Client: The site on the methyltransferase TrmO from Nitrososphaerota is mostly strands and loops, with aromatic and aliphatic side chains scattered among charged ones. How can a helical minibinder cover the greasy patches while satisfying the polar groups between them?

The target sequence is MFVKIGEVIHGFSDDYVRENSGRIEGYVRVFDEYAEGLEGIEEYSHLFLLSFLDKISEDKRRILKIKPRRLLRLGYSEEQLPEVGVLSSDSPIRPNPIGLTLVKLINREKTLLHVYGLDLFNKTPIIDIKPFRETYTTSEFKVPNWVMEYDRKQNRL

The starting binder, 88 residues long, is GSLEDVKKYVSFFRKNMERYEGVSDEESEELKEKAEELMEELLEAGEDGDEELAEELLEELMEAVIKYANYKIELREKKAKENGDDDQ

Predicted starting complex, target first:
């Protein structure tokens, strides 16, 4: 059983978040009972947020293959969409709808983390925070072409 | 949260808003005023010991500060494009 340790707060609508994914500034508010766990966090410029995507219905958690419909916004047609396993994508439709989001930590006061880079709806539950470290990087990696095309058009790292 | 905590949060939000000072228009001033009003209400709730109201105002204030910040970023980008330097 995971516990909710905080939540996303920015006040934008879900549609605004969909249109501005990865470019949203806001707060992560950690609950006071977990405040001691934030000691030292300001020494990191970037954090991973682990969230629970609580709007995913039980029926959708049984889906194991999807077509990444985000590619339609990049000009793909329905026929061009690859069918992939959900565990080979970052789709919120998955058996455990856990989101992984990289954010920049702008500043902090107590349990309020001012961040940039959110792709999460307002009030999305946060279940964990892990610092970004160089050990998560590599100079050589390979992804499917559709991932490479999507990431390049989004100006992602 | 104590009144001391509320004061620290209000100071924190003022610093956050200062990051976006510069180019302004009427809407940015209205958004700034809204956030400042919420800061005053939050301080009053803290002085009154009304923890439930303070909690609600804190959330409203977070949203107001972000709305202001987002608007100011867009305004800066708009003004930068209007004043953009093409070396043509």
């Amino acid at each position: 059983m995971f516990v909710k340790i905080g939540e996303v707060i920015h006040g934008f609508s879900d549609d605004y978040v969909r249109e501005n994914s990865g470019r949203i500034e806001g707060y992560v508010r950690v609950f006071d009972e977990y405040a001691e766990g934030l000691e030292g966090i300001e020494e990191y410029s970037h954090l991973f947020l682990l969230s629970f995507l609580d709007k995913i219905s039980e029926d959708k958690r049984r889906i194991l293959k999807i077509k990444p419909r985000r590619l339609l916004r990049l000009g793909y047609s329905e026929e061009q969409l690859p069918e992939v396993g959900v565990l080979s994508s970052d789709s919120p439709i998955r058996p455990n709808p856990i989101g992984l989001t990289l954010v920049k930590l702008i500043n902090r006061e107590k349990t309020l983390l001012h961040v940039y880079g959110l792709d999460l709806f307002n009030k999305t539950p946060i279940i964990d925070i892990k610092p970004f470290r160089e050990t998560y990087t590599t100079s050589e990696f390979k992804v499917p072409n559709w991932v490479m095309e999507y990431d390049r058009k989004q100006n992602r790292l | 949260g104590s009144l001391e905590d509320v004061k620290k949060y209000v100071s924190f939000f003022r610093k956050n808003m200062e990051r976006y000072e510069g180019v302004s228009d009427e809407e940015s001033e209205e958004l700034k005023e809204k956030a400042e009003e919420l800061m005053e209400e939050l301080l009053e709730a803290g002085e009154d010991g009304d923890e439930e109201l303070a909690e609600e105002l804190l959330e409203e204030l977070m949203e107001a500060v972000i709305k202001y910040a987002n608007y100011k970023i867009e305004l800066r980008e708009k003004k930068a494009k209007e004043n953009g330097d093409d070396d043509q």

Consultant: It needs to match both shape and chemistry. All structures here are computed, and every verdict on binding comes from calculation rather than experiment. At the outset, binder helix 1 lays Y9, F12 and F13 against the target around Y27 and L112, while its N16 hydrogen-bonds to target Y27, N107 and H114. Helix 3 reaches the target's I9 to F12 stretch and forms salt bridges with target R29 and K123. We compare each mutant with the parent, the best design so far.

Client: What does E55D do in binder helix 3?

Consultant: It is expected to be a stronger binder. E55 forms a salt bridge with target R29, whereas the shorter aspartate has no consistent partner in this model, so the contacts do not explain the gain. D55 is carried forward.

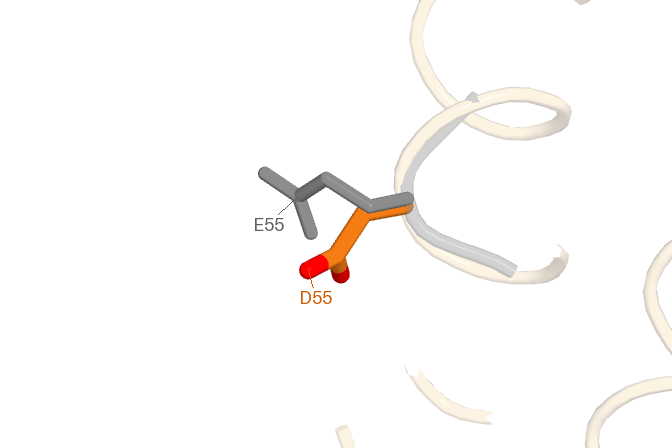
E55D with the old binder laid onto the new pose, the old side chain gray and the new one orange; target residues, blue in these close-ups, are too distant to appear here. In every panel, a dashed line is a polar contact in that particular model; a bond that most other predictions lack is treated as absent in the text.

Client: How about F12Q/E59P, one replacement in each contacting helix?

Consultant: Expect a far weaker binder, with no reliable placement on the target. In the parent, binder F12 rests against target Y27, N107, R108, E109 and L112, and E59 pairs with target R29. Glutamine gives up the aromatic face, while proline removes a charge and can distort a helix. This pair cannot tell us which matters more, and neither is kept.

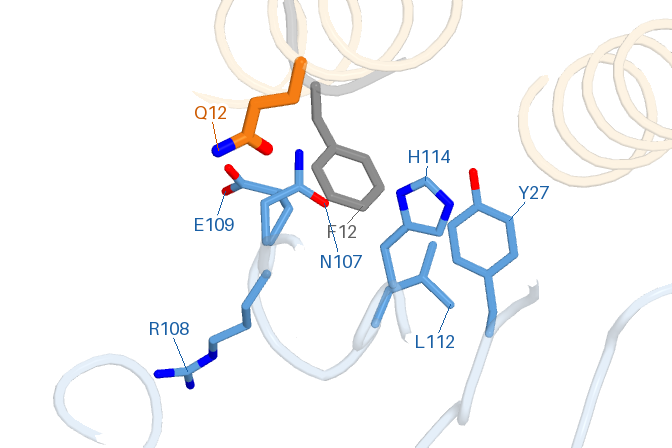
F12Q laid onto the earlier design's pose, beside target Y27, N107, R108, E109, L112 and H114.

Client: What happens with I66A in helix 3?

Consultant: This mutant is expected to be a much stronger binder. The isoleucine leans on target Y27, whereas alanine touches target H10. Binder E63 also gains contact with H10, and binder K67 with target G11 and F12. I infer that removing bulk lets the helix settle closer to that loop. A66 joins the parent.

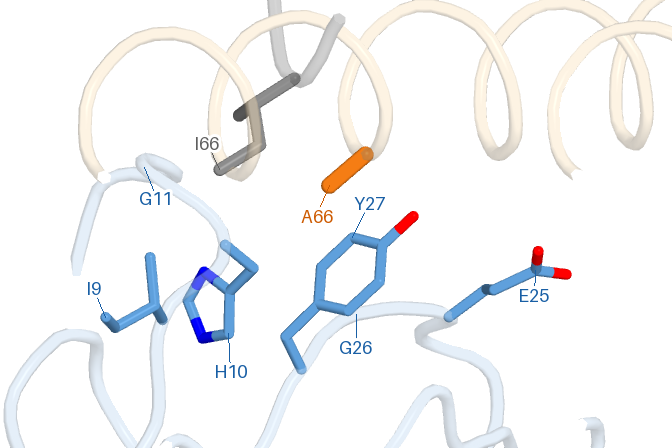
I66A with target I9, H10, G11, E25, G26 and Y27.

Client: And K67M/E74Y, further along that helix?

Consultant: It is expected to bind about as well as the parent, which stays. Methionine covers target G11 and F12 as lysine does, suggesting that this contact needs only a hydrocarbon stretch. Tyrosine loses the hydrogen bond from E74 to target Y16 and finds no regular partner.

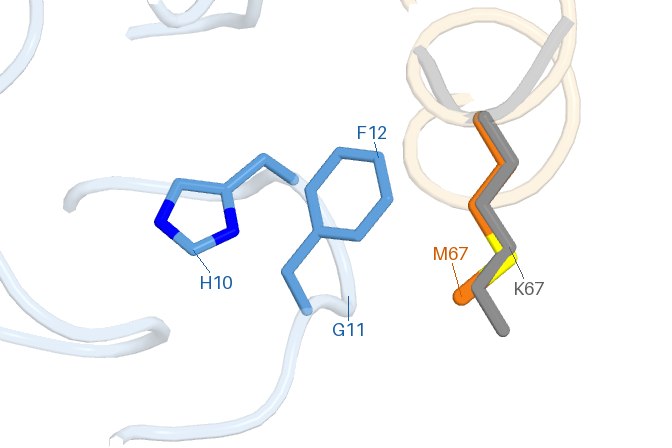
K67M near target H10, G11 and F12.

Client: What about A66V?

Consultant: A much weaker binder is expected, so alanine stays. Valine retains target H10 and adds target F12 and Y27, and binder N70 gains a hydrogen bond to target Y16. However, binder Y20, E63 and K67 lose packing against target E25, H10 and G11, respectively. Like isoleucine, valine branches close to the backbone and probably props the helix away. A residue can touch more of the target while the whole interface suffers.

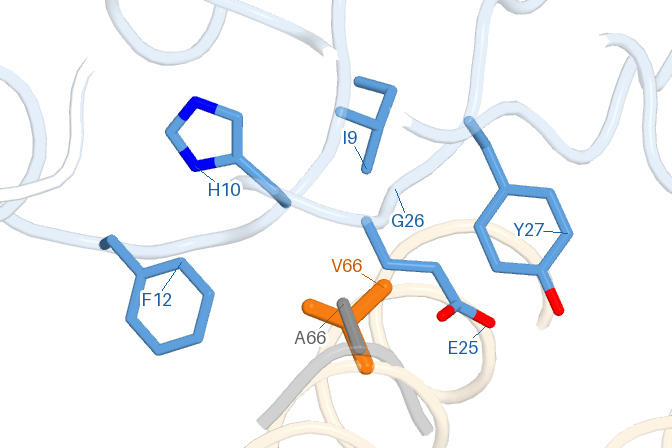
A66V among target I9, H10, F12, E25, G26 and Y27.

Client: How does Y9N/E59R fare?

Consultant: Expected binding is essentially unchanged. Binder Y9 lies across target E109, K110 and L112, but asparagine only grazes E109 and L112, and binder D5 loses its packing with K110. E59 touches target I9 and pairs with K123 while sitting near the like-charged E7. Arginine instead pairs with target E7 but approaches R29, so either charge meets both attraction and repulsion. Binder E63 gains a hydrogen bond to target N122, and V65 reaches target Y27. Gains may offset losses, and the parent stands.

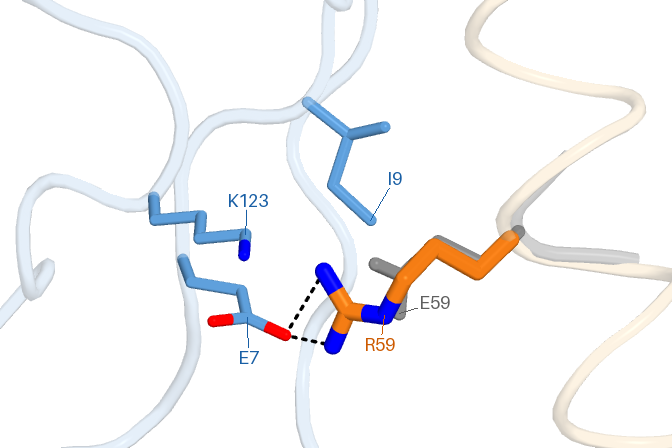
E59R beside target E7, I9 and K123.

Client: What comes of F12V/D55G?

Consultant: It is expected to be a far weaker binder and is dropped. Binder F12 spans target Y27, N107 through E109, L112 and H114, whereas valine reaches only E109. Glycine removes the salt bridge that D55 makes with target R29 in the current parent, and may loosen helix 3. Losing the ring is a plausible cause, though the replacements are not separated.

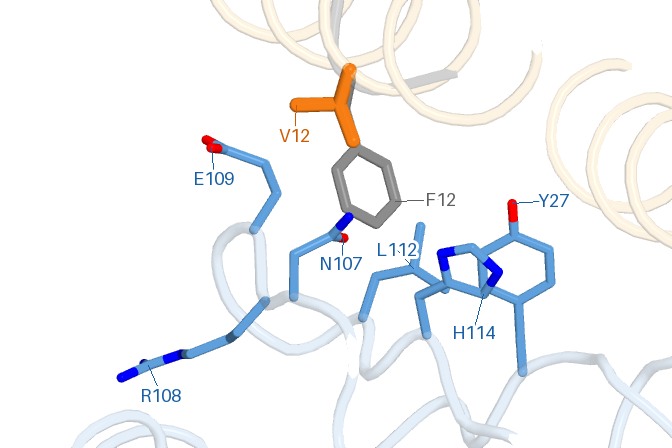
F12V with target Y27, N107, R108, E109, L112 and H114.

Client: And K8W/E63H?

Consultant: We expect a much weaker binder, so the parent remains. In helix 1, tryptophan presses against target E109, which lysine only brushes. Histidine retains the contacts of E63 with target H10 and G11 and adds a hydrogen bond to the G11 backbone. Elsewhere, binder D55 loses its bridge to target R29, and binder E59 moves away from target E7 and I9. Helix 3 may shift, but neither replacement can be singled out.

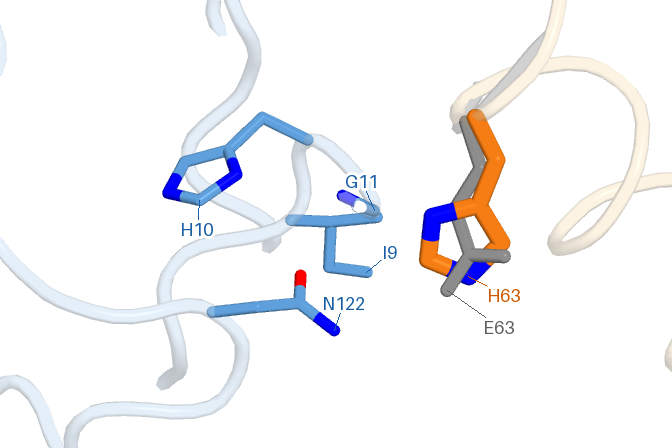
E63H near target I9, H10, G11 and N122.

Client: What does Y20F do in helix 1?

Consultant: It is expected to be neither a stronger nor a weaker binder. Tyrosine lies against target E25 and hydrogen-bonds to it, while phenylalanine, lacking the hydroxyl, hardly reaches it. Binder R19 picks up a salt bridge with E25, which may compensate. The parent keeps Y20.

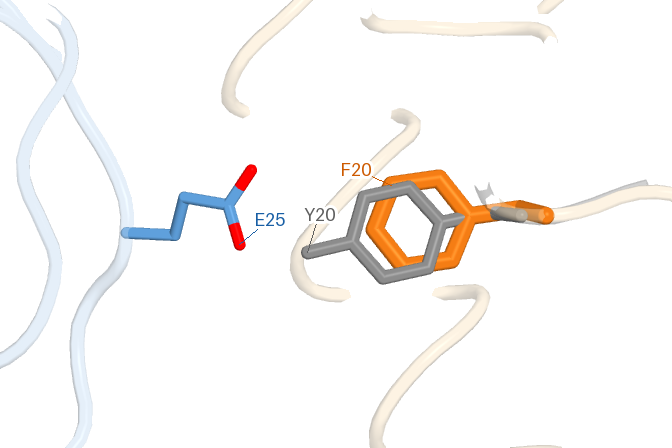
Y20F next to target E25.

Client: And the binder's F12Y?

Consultant: Binding is expected to stay level. The ring preserves most of the packing of phenylalanine, and the hydroxyl hydrogen-bonds to target N107 and the backbone of L112 and H114. Binder I73 also reaches target E25. The new bonds may merely repay the cost of taking a hydroxyl out of water. Phenylalanine stays.

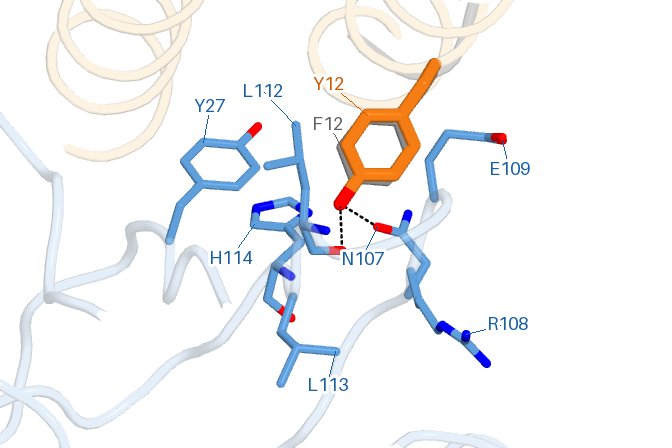
F12Y among target Y27, N107, R108, E109, L112, L113 and H114.

Client: What about E59P/E74M in helix 3?

Consultant: This mutant is expected to match the parent and is not adopted. Proline skims target I9 and R29, giving up both the K123 salt bridge and the unfavorable approach to E7. Methionine loses the hydrogen bond to target Y16, and binder D55 lets go of R29. In exchange, binder E63, V65 and I73 engage target N122, Y27 and E25, respectively. Tolerance of proline here points toward F12Q as the trouble in F12Q/E59P, although the parent has since changed.

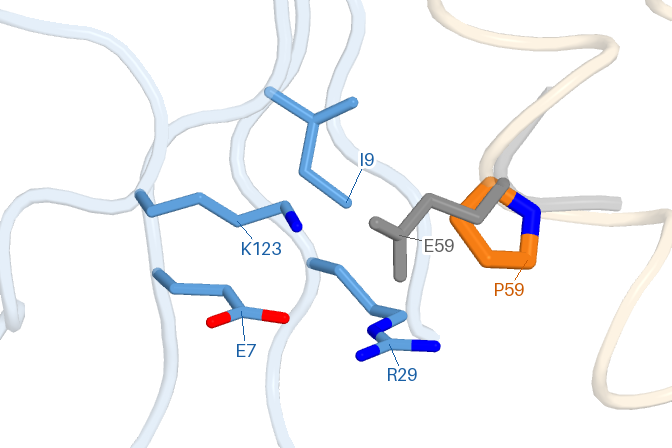
E59P with target E7, I9, R29 and K123.

Client: How does Y9R compare?

Consultant: An equally good binder is expected, leaving the parent in place. Arginine abandons the tyrosine's contacts with target E109, K110 and L112 and sits near the positive R29. Binder D5 and M62 lose packing with target K110 and L112, while V65 gains target Y27. The contacts do not show why this costs so little, but together with Y9N/E59R it suggests that this ring is dispensable.

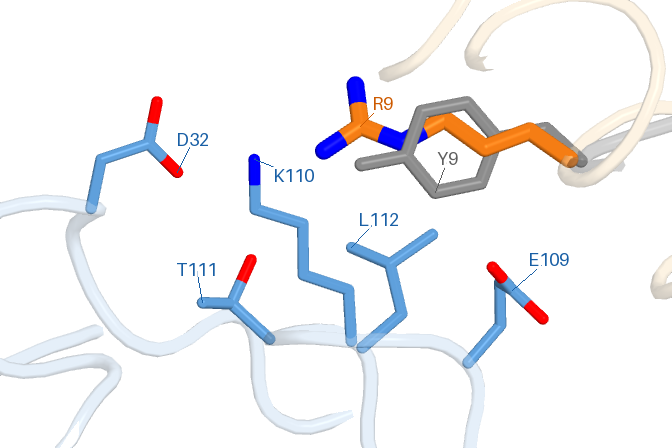
Y9R near target D32, E109, K110, T111 and L112.

Client: And K8H?

Consultant: It should be a comparable binder, by prediction. Lysine and histidine both just brush target E109, as befits a position at the rim, and binder K67 loses contact with target G11 at no evident cost. K8 is retained.

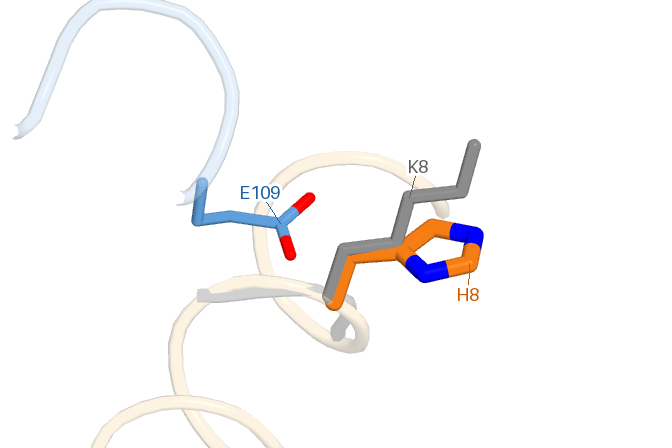
K8H beside target E109.

Client: What happens with N16F in helix 1?

Consultant: A far weaker binder is expected. The asparagine amide hydrogen-bonds to target Y27, N107 and H114. Phenylalanine rests against target E25 and H114 but cannot replace those bonds. Binder F12, R19 and Y20 also lose packing with target Y27, I106 and E25, respectively. The ring probably both strands polar partners and crowds the helix, so N16 stays.

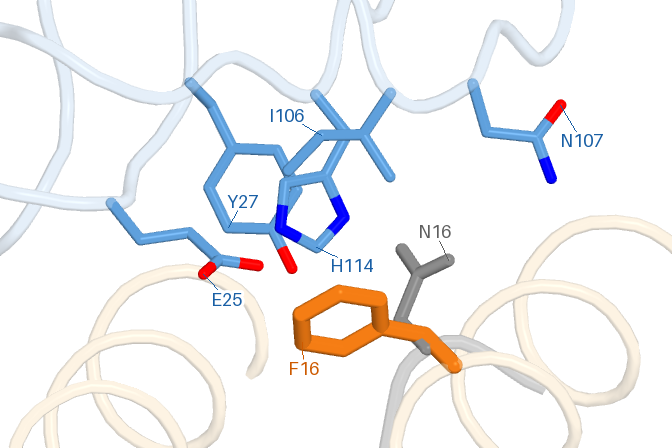
N16F with target E25, Y27, I106, N107 and H114.

Client: And Y20H/E63M?

Consultant: That is expected to be a stronger binder, and it becomes the parent. Histidine keeps the hydrogen bond to target E25 without the tyrosine's packing. Methionine covers target H10 and G11 as glutamate does, while binder K67 loses G11. An uncharged, flexible chain may lie more easily against that loop, but the credit belongs to the pair.

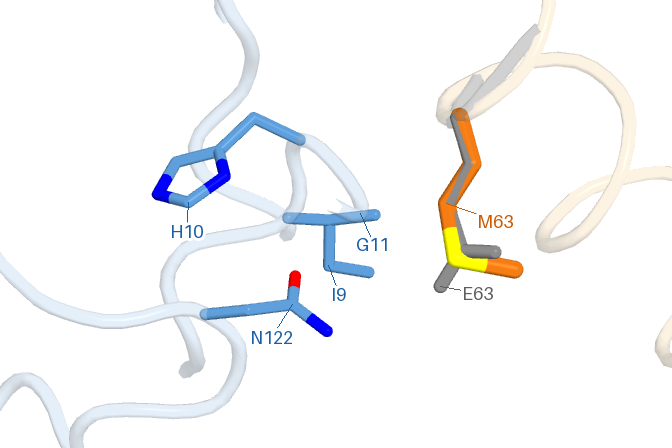
E63M beside target I9, H10, G11 and N122.

Client: What does E77D do in helix 3?

Consultant: No real change in binding is expected. Glutamate forms a salt bridge with target R23, which the shorter aspartate does not sustain. That pair may be too exposed to water to contribute much. The parent keeps E77.

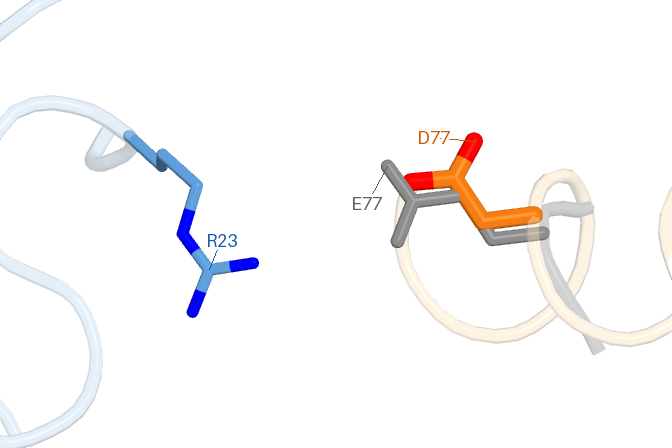
E77D near target R23.

Client: How about K8G/A69E?

Consultant: It is expected to be on a par with the parent and is not carried forward. Glycine, like lysine, has only marginal contact with target E109. In helix 3, A69 touches target E25. Glutamate keeps that contact, lies against target H114, and hydrogen-bonds to Y27 and H114. It also brings a negative charge close to E25, which may cancel the benefit.

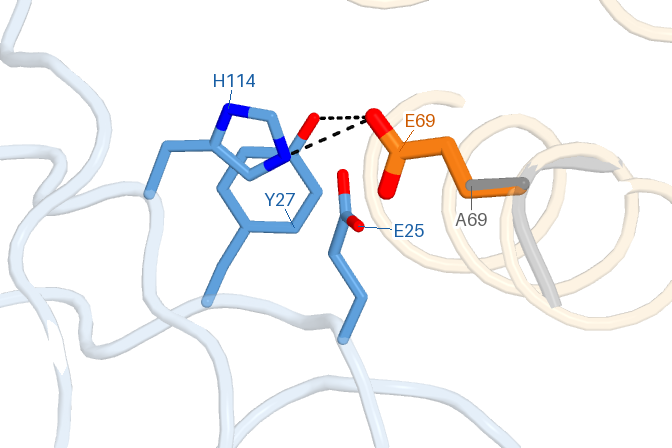
A69E with target E25, Y27 and H114.

Client: Which design comes out best overall?

Consultant: The one carrying Y20H/E55D/E63M/I66A. It is expected to be a far stronger binder than the start, and its interface is predicted with confidence.

Its sequence is GSLEDVKKYVSFFRKNMERHEGVSDEESEELKEKAEELMEELLEAGEDGDEELADELLEELMMAVAKYANYKIELREKKAKENGDDDQ

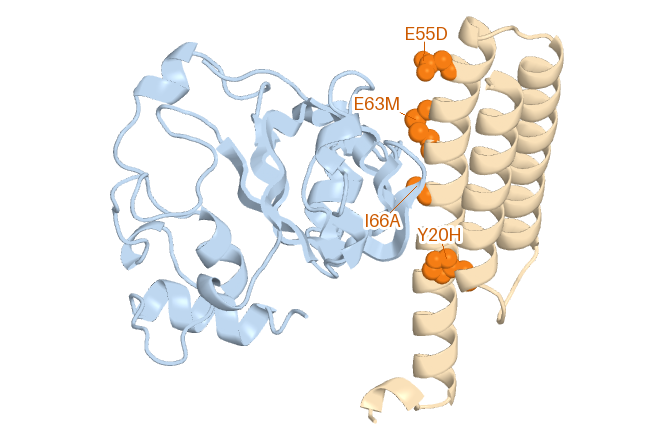
The final complex, with the target pale blue, the binder pale orange and side chains that differ from the start shown as orange spheres.

Client: What, then, does this target want from a binder?

Consultant: The predictions favor a hydrophobic center with well-placed polar partners. On binder helix 1, they favor phenylalanine or tyrosine at 12, spanning target Y27 to L112, and asparagine at 16, bonding to target Y27, N107 and H114. Binder F13 and M62 also cover Y27 and L112, though neither is varied here. On helix 3, a small alanine at 66 brings the largest predicted gain, apparently by letting the helix approach the target's H10 to F12 loop. Aspartate at 55 is preferred to glutamate, and histidine at 20 with methionine at 63 is favored as a pair.

Binder positions 9, 59, 67, 69, 74 and 77 look tolerant, as does 8 with histidine or glycine, though much of that evidence comes from paired replacements. The predictions argue against valine or isoleucine at 66, phenylalanine at 16 and the K8W/E63H combination, and, less directly, against losing the aromatic ring at 12.